# Mutating a minibinder against diphthamide biosynthesis protein 3

The target is diphthamide biosynthesis protein 3 from *Diacronema lutheri*, or possibly one domain of it: MVSNDVPVYDSIAFKDMEFDASTQTYWHACPCGDMFVISADELRSGETIAHCNDCSLIIRVQLDGDAKRLLGMGDAIAVDPARGACDHEPLAVPVPT

The starting binder is: SRLRELSKEELLELLKNDRPEFVKEFEELVKSGDLDEAVEIMENIVEALGEKAGDEAREALEKLKKSKGGSKLEFQKAASKLFKIIARAAS

Computed backbone of the complex, before any changes:
């Protein structure tokens, strides 16, 4: 269920957000010259709307199973104990079916 | 990013007249970690402002240069502040 059906400027895939590890903040440039921000904690709580720091524009962050695993939300089924690194290593996780 | 191909006057004109496009192209430099190039782009815009730049723009540019040692978020925050100062100076 999306938050209040408000119109968003864009919908951005989680993988396309930039991440700042020291502040645990995801961000994306805003056309106004500032940026949209949403924290990892906000995403974990179910929030998907990132607000611009300067203007009234908003975006929706699209979470997938990989995003939820990275955030620690626990919805993905992980049969194999192999885990992807969060940093720079691409994840190739076999998912037995 | 296409910003590398523009003169300092063209960069200033793009930021003034099509900020969404400038911001999109600038973010590509930051995402790819081309922070030295991103600083050079902003240096060129401040140079194109010339006398209009004032101390505020030059101080913000120095903060941007120092932010290269921090996170991309810190760099983008410094860049966003500089965008606003340039927009005010150019208007």
């Amino acid at each position: 269920m999306v938050s209040n059906d408000v119109p968003v400027y864009d919908s951005i895939a989680f993988k396309d957000m930039e991440f700042d590890a020291s502040t645990q903040t995801y961000w994306h440039a805003c056309p106004c010259g500032d940026m949209f921000v949403i924290s990892a904690d906000e995403l974990r709580s179910g929030e998907t709307i990132a607000h611009c720091n300067d203007c009234s524009l908003i975006i929706r962050v699209q979470l997938d199973g990989d995003a939820k695993r990275l955030l620690g939300m626990g919805d993905a089924i992980a049969v194999d104990p192999a885990r992807g690194a969060c940093d720079h290593e691409p994840l190739a996780v076999p998912v037995p079916t | 990013s296409r910003l590398r191909e523009l003169s300092k006057e063209e960069l200033l004109e793009l930021l003034k007249n099509d900020r969404p496009e400038f911001v999109k192209e600038f973010e590509e430099l930051v995402k790819s970690g081309d922070l030295d190039e991103a600083v050079e782009i902003m240096e060129n815009i401040v140079e194109a402002l010339g006398e209009k730049a004032g101390d505020e723009a030059r101080e913000a540019l120095e903060k941007l240069k120092k932010s290269k040692g921090g996170s991309k978020l810190e760099f983008q925050k410094a860049a966003s502040k500089l965008f606003k100062i340039i927009a005010r100076a150019a208007s």

Every structure and every effect on binding described here comes from computation rather than experiment.

## P20L+E27L

Does P20L+E27L gain or lose predicted affinity compared with the incumbent, the best design so far, which is at first the starting binder? It loses a great deal, and the starting binder stays.

Both positions lie in the binder's helix 2. Pro20 rests against target Pro31, while Glu27 contacts target Ala29 and hydrogen-bonds to its backbone. The mutant cannot be placed reliably on the target. A leucine side chain cannot form that hydrogen bond, but either mutation could be responsible.

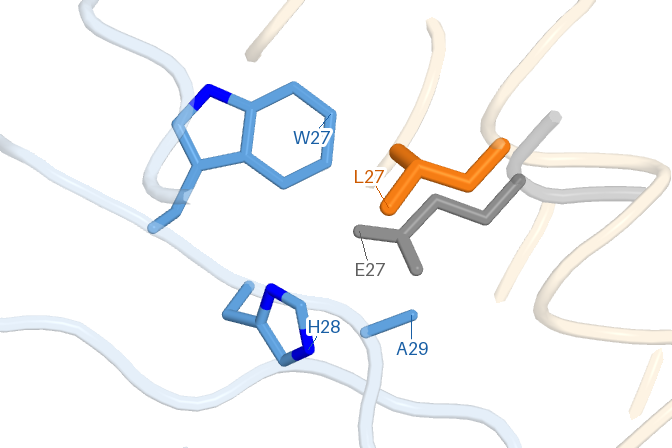
E27L beside target Trp27, His28 and Ala29, with the old side chain gray, the new one orange and target residues blue. In every panel, a dashed line is a polar contact in that particular model; the description keeps to bonds found in a majority of the models.

## P20Y+K77I

If P20Y+K77I were built, would it beat the incumbent at binding? Probably not; it is predicted to fall far short.

Tyrosine puts a large ring where the binder's compact Pro20 meets target Pro31. In helix 5, branched isoleucine replaces the flexible Lys77 that lies against target Met35. No trustworthy bound structure emerges, so the two effects cannot be separated.

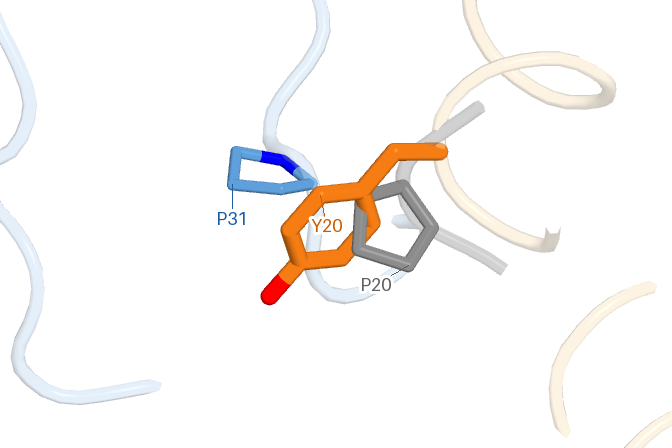
P20Y beside target Pro31.

## R19L

Does R19L tend to improve or spoil binding? It is predicted to improve it, and this mutant becomes the incumbent.

Arg19, in binder helix 2, touches Cys32 in a target loop and hydrogen-bonds to its backbone. Leucine gives up the bond but keeps the contact. A compact nonpolar side chain may suit this cysteine better than a long charged one, which is costly to hold still and to strip of water.

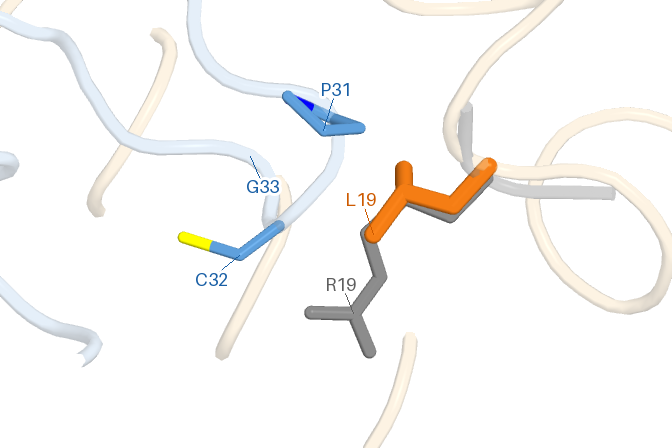
R19L beside target Pro31, Cys32 and Gly33.

## K72L

Does K72L gain or lose affinity against the incumbent? It loses affinity in the prediction and is dropped.

In binder helix 5, lysine and leucine alike only graze target Glu18 and Trp27. Elsewhere, binder Glu27 gains a hydrogen bond to target His28, and binder Ser80 loses contact with target Asp34. These shifts do not clearly explain the loss, though a positive charge may be useful near this acidic surface.

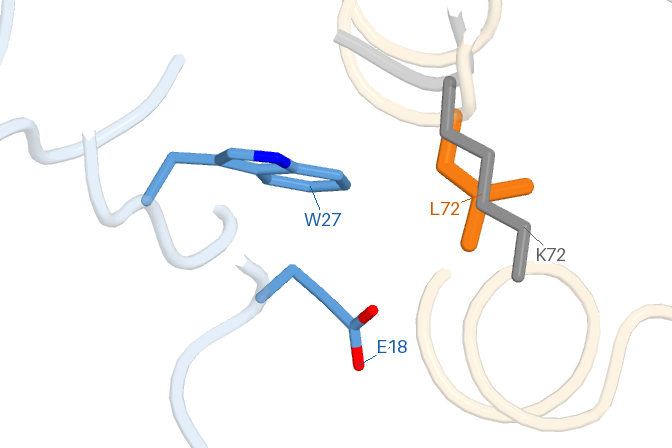
K72L beside target Glu18 and Trp27.

## F83Q

Would F83Q, once made, outdo the incumbent? Probably not; its expected binding is much weaker.

Phe83, in binder helix 5, lies over target Gly33. Glycine has no side chain, so a flat ring can settle close to its backbone. With polar, flexible glutamine, the complex can no longer be modelled with confidence, which suggests that this cover matters.

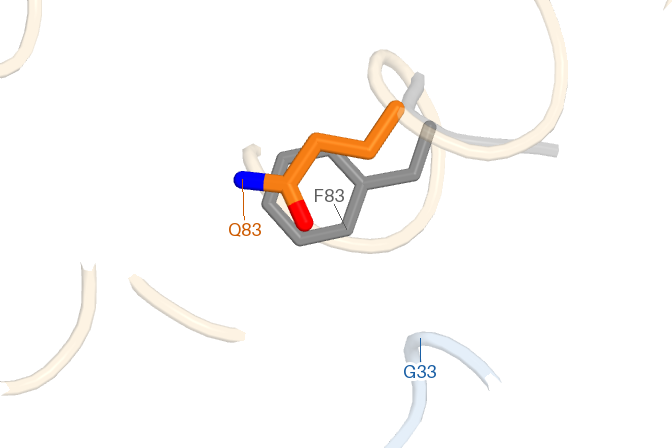
F83Q beside target Gly33.

## L73I

Is L73I likely to help or harm binding? It seems to do neither in the prediction, so Leu73 stays.

This helix 5 position of the binder meets target Asp20, Trp27 and Met35 with either side chain. Isoleucine is leucine's isomer, and moving the branch reaches nothing new.

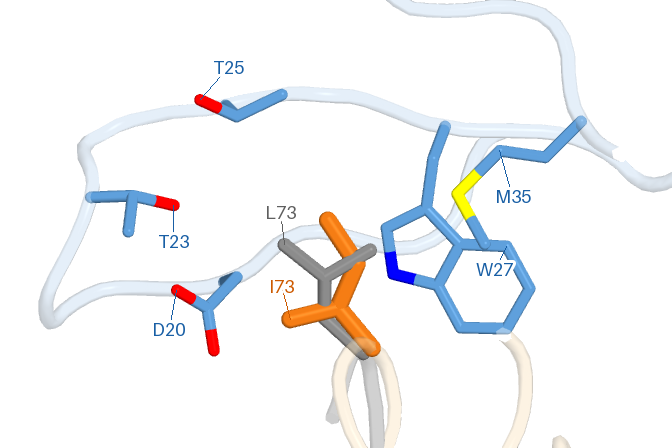
L73I beside target Asp20, Thr23, Thr25, Trp27 and Met35.

## Q76L

Does Q76L raise or lower predicted affinity? It lowers it sharply and is discarded.

Gln76, in binder helix 5, lies against target Trp27 and Met35. Leucine looks like a natural partner for those nonpolar residues, yet the mutant has no dependable placement on the target. Greater hydrophobicity alone is apparently not enough here.

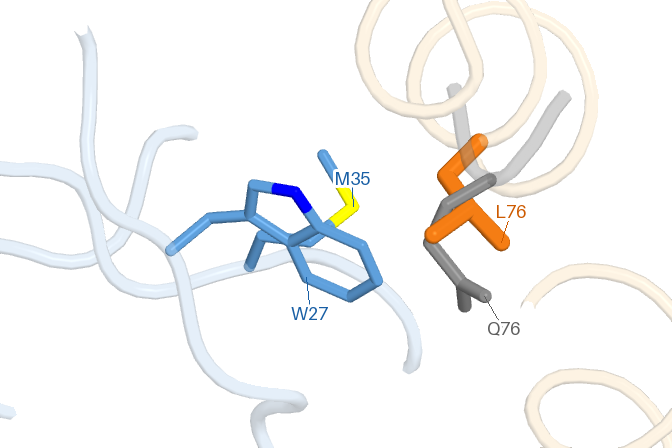
Q76L beside target Trp27 and Met35.

## K84Q

Supposing K84Q were built, would it bind better than the incumbent? Probably not; the prediction puts it far behind.

Lys84, in binder helix 5, forms salt bridges with target Asp34 and Asp54. Neutral glutamine loses them and only brushes Asp54, while binder Ser80 also loses contact with Asp34. The aspartates appear to need a positive partner, which a merely polar side chain cannot replace.

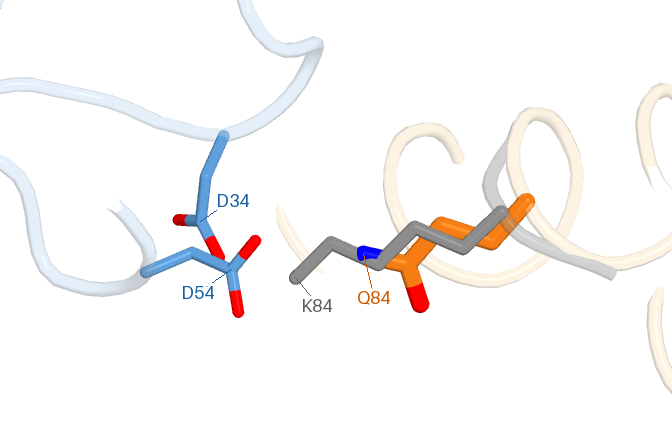
K84Q beside target Asp34 and Asp54.

## E27R

Does E27R tend to strengthen or weaken binding? It is computed to weaken it greatly, so Glu27 remains.

Arginine still touches target Ala29, and it adds contact and a hydrogen bond with target His28. However, the bond to the Ala29 backbone disappears, as does binder Leu19's contact with target Cys32. Glutamate can accept a hydrogen bond from a backbone NH, whereas arginine's side chain is a donor, so the swap may unseat helix 2.

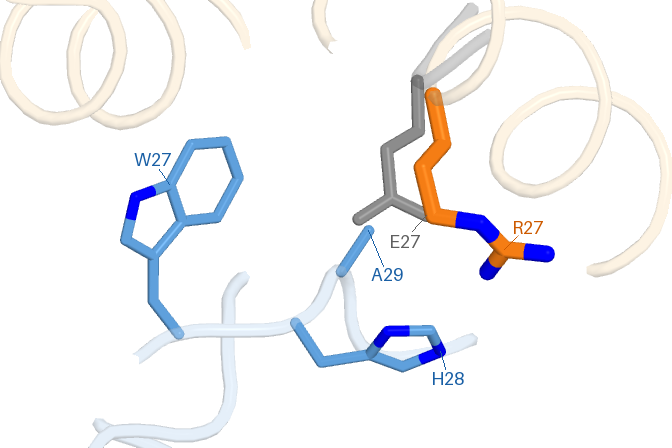
E27R beside target Trp27, His28 and Ala29.

## P20F

Is affinity gained or lost with P20F? Much of the predicted affinity is lost, and Pro20 is kept.

With phenylalanine replacing the binder proline that meets target Pro31, no convincing complex is found. This mutation acts alone, so it suggests that bulk here may also have hurt the earlier leucine and tyrosine mutants.

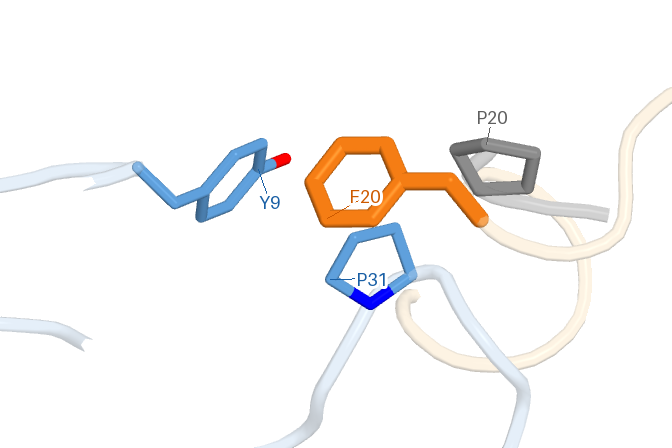
P20F beside target Tyr9 and Pro31.

## L73M

Would a binder carrying L73M beat the incumbent? Most likely, yes; it is predicted to bind better and takes over, with Leu19 retained.

Methionine keeps the contacts with target Asp20, Trp27 and Met35 and extends to Thr25. Its longer, unbranched chain probably follows the surface of these strands further than leucine or isoleucine can.

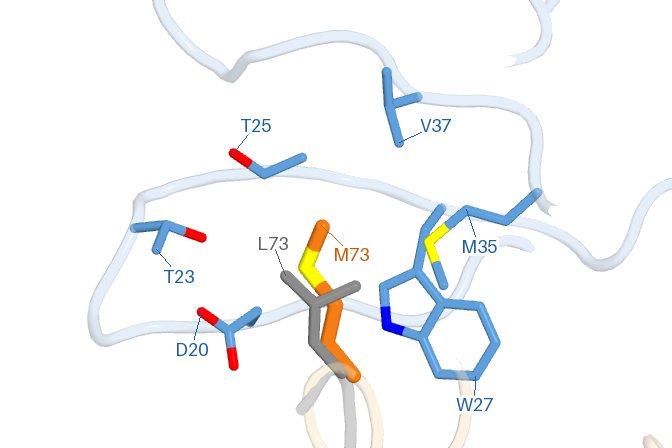
L73M beside target Asp20, Thr23, Thr25, Trp27, Met35 and Val37.

## S80P+F83M

Does S80P+F83M improve or spoil binding? It spoils predicted binding badly, and neither mutation is kept.

Ser80, in binder helix 5, hydrogen-bonds to the backbone of target Gly33. Proline touches Gly33 and Asp34 but cannot make that bond, and it may distort the helix. Met83 fails to hold Phe83's contact with Gly33, and binder Glu27 loses its bond to target Ala29. Either mutation could account for the damage.

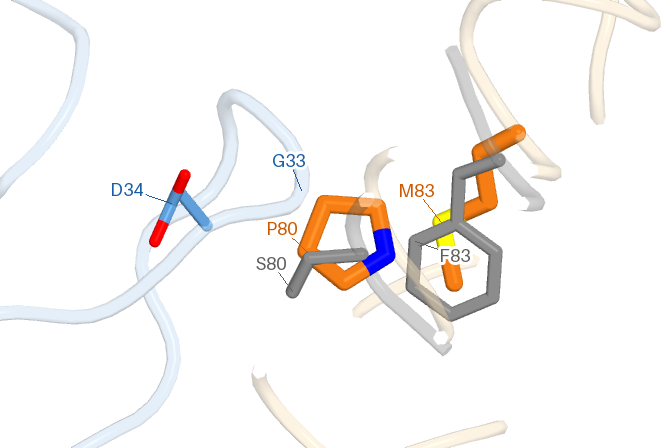
S80P+F83M beside target Gly33 and Asp34.

## K77M

Does K77M gain or lose affinity relative to the incumbent? Neither; predicted affinity is about conserved, and Lys77 stays.

Both binder side chains lie against target Met35. The contact probably uses lysine's hydrocarbon stem, which methionine mimics, and depends little on charge.

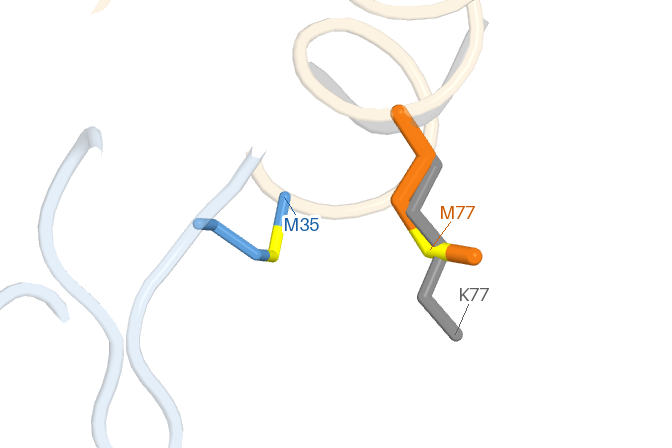
K77M beside target Met35.

## S71T+Q76F

If S71T+Q76F were made, would it surpass the incumbent? Most likely, yes; modelled binding improves, and both mutations join Leu19 and Met73 in the new incumbent.

In the binder loop before helix 5, threonine keeps serine's hydrogen bond to target Asp20 and also nestles against it. Phe76 keeps glutamine's contacts with target Trp27 and Met35 and spreads to Ala29 and Asp34. Both plausibly fill out the interface, so neither can claim the gain alone.

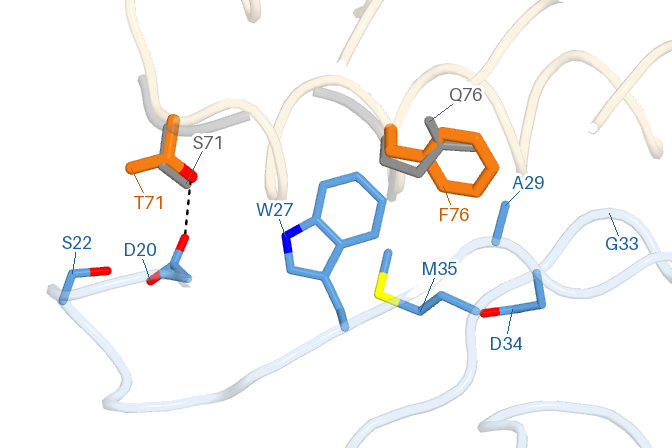
S71T+Q76F beside target Asp20, Ser22, Trp27, Ala29, Gly33, Asp34 and Met35.

## F76L

Does F76L tend to help or hurt binding? It is predicted to hurt it severely, so Phe76 is retained.

Leucine reaches target Trp27 and Met35 but not Ala29 or Asp34. Binder Ser80 gains contact and a backbone hydrogen bond with Asp34, while binder Leu19 loses target Cys32. With Thr71 unchanged, this isolates the advantage of phenylalanine over leucine, probably its broad ring spanning the patch.

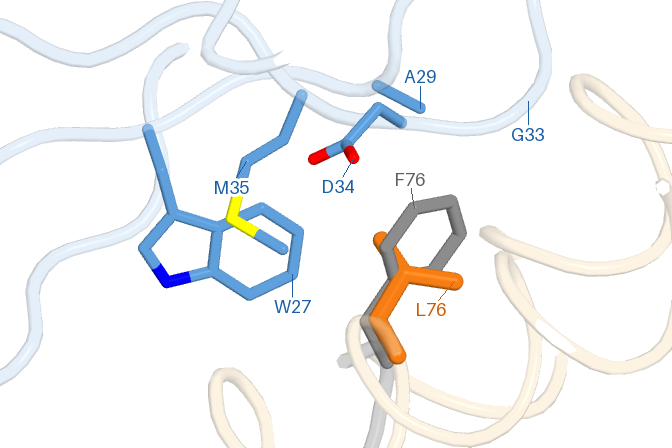
F76L beside target Trp27, Ala29, Gly33, Asp34 and Met35.

## K72R

Does affinity rise or fall with K72R? Neither; it is predicted to hold about level, and the incumbent stands.

The binder's arginine only skims target Trp27 and no longer grazes Glu18. Since arginine is tolerated where leucine was not, charge may matter more here than direct contact.

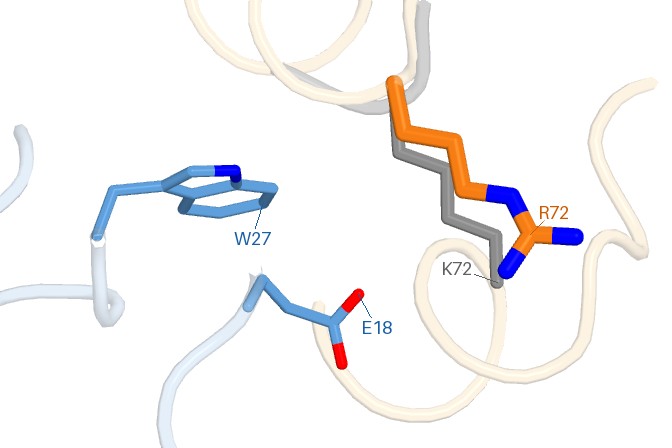
K72R beside target Glu18 and Trp27.

## K31F+F76N

Would K31F+F76N, if built, bind better than the incumbent? Probably not; it is expected to trail by a wide margin.

In the incumbent, Lys31 of helix 2 touches target Glu18 and hydrogen-bonds to the backbone of target Asp16. Phenylalanine keeps the contact but loses the bond and the charge. Asn76, like leucine, reaches only target Trp27 and Met35. Losing the ring at 76 could be enough, so the cost of K31F is uncertain.

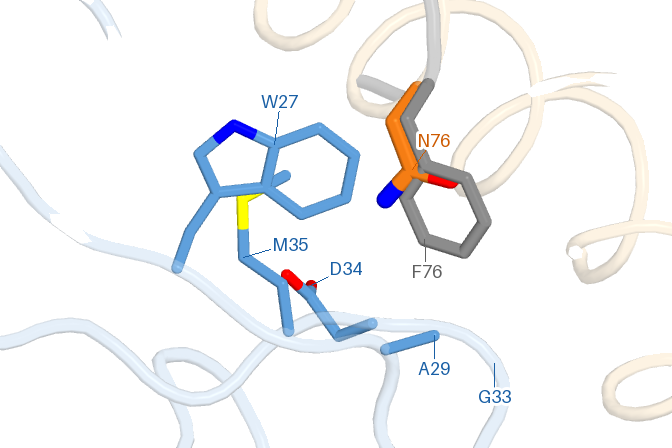
F76N beside target Trp27, Ala29, Gly33, Asp34 and Met35.

## V23L+E27D

Is V23L+E27D apt to improve or spoil binding? It tends to spoil it in the prediction and is set aside.

Val23, in binder helix 2, lightly touches target Ala29, Cys30 and Gly33, whereas leucine presses against Pro31 and Gly33. Asp27 keeps glutamate's charge and its contact with Ala29 but loses the backbone hydrogen bond. Aspartate may simply be too short, though Leu23 could share the blame.

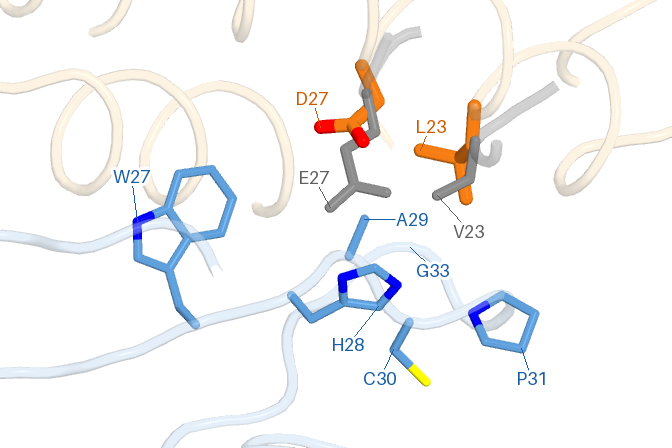
V23L+E27D beside target Trp27, His28, Ala29, Cys30, Pro31 and Gly33.

## P20A+S67A

Does P20A+S67A gain or lose affinity compared with the incumbent? Neither; computed affinity is roughly unchanged, and the incumbent stays.

Ala20 still meets target Pro31, while position 67, in binder helix 4, has no lasting target contact as either serine or alanine. Set against the bulkier mutants, this suggests that position 20 needs small size more than proline itself.

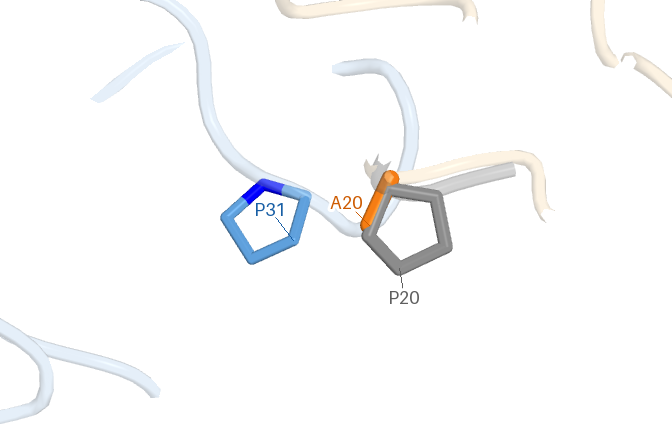
P20A beside target Pro31.

## What this target wants from a binder

The best design carries R19L+S71T+L73M+Q76F. It is predicted to bind far better than the starting binder, with a confidently modelled interface.

Its sequence is: SRLRELSKEELLELLKNDLPEFVKEFEELVKSGDLDEAVEIMENIVEALGEKAGDEAREALEKLKKSKGGTKMEFFKAASKLFKIIARAAS

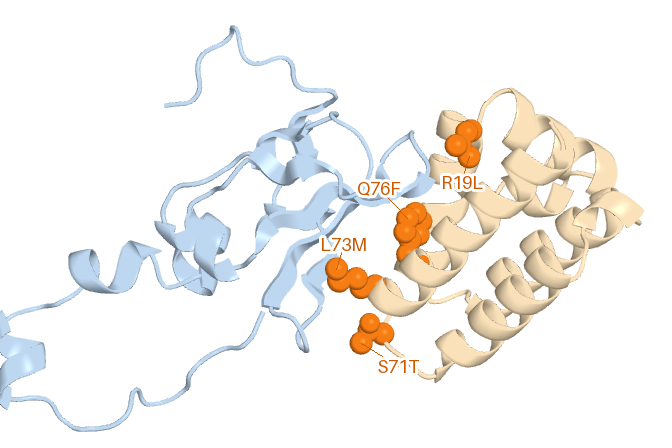
The whole final complex, with the target pale blue, the binder pale orange and the side chains that differ from the start as orange spheres.

The predictions favor broad nonpolar cover of target Trp27 and Met35 by binder helix 5, with a long, flexible methionine at 73 and an aromatic ring at 76. Phe83 covers target Gly33, and position 77 accepts lysine or methionine. In binder helix 2, they favor leucine at 19 against target Cys32 and a small residue at 20 against target Pro31.

Around these contacts, they favor well-matched polar partners: a positive side chain at 84 for target Asp34 and Asp54, glutamate at 27 for the Ala29 backbone, and lysine or arginine at 72. The best design also has hydrogen bonds from binder Thr71 to target Asp20, Ser80 to the Gly33 backbone and Lys31 to the Asp16 backbone, though none of these positions was changed alone.

The predictions argue against bulk at 20, leucine at 72 or 76, arginine at 27, loss of the ring at 83 and loss of the charge at 84. Proline at 80 and the shorter aspartate at 27 are also suspect, although each appeared only alongside another mutation.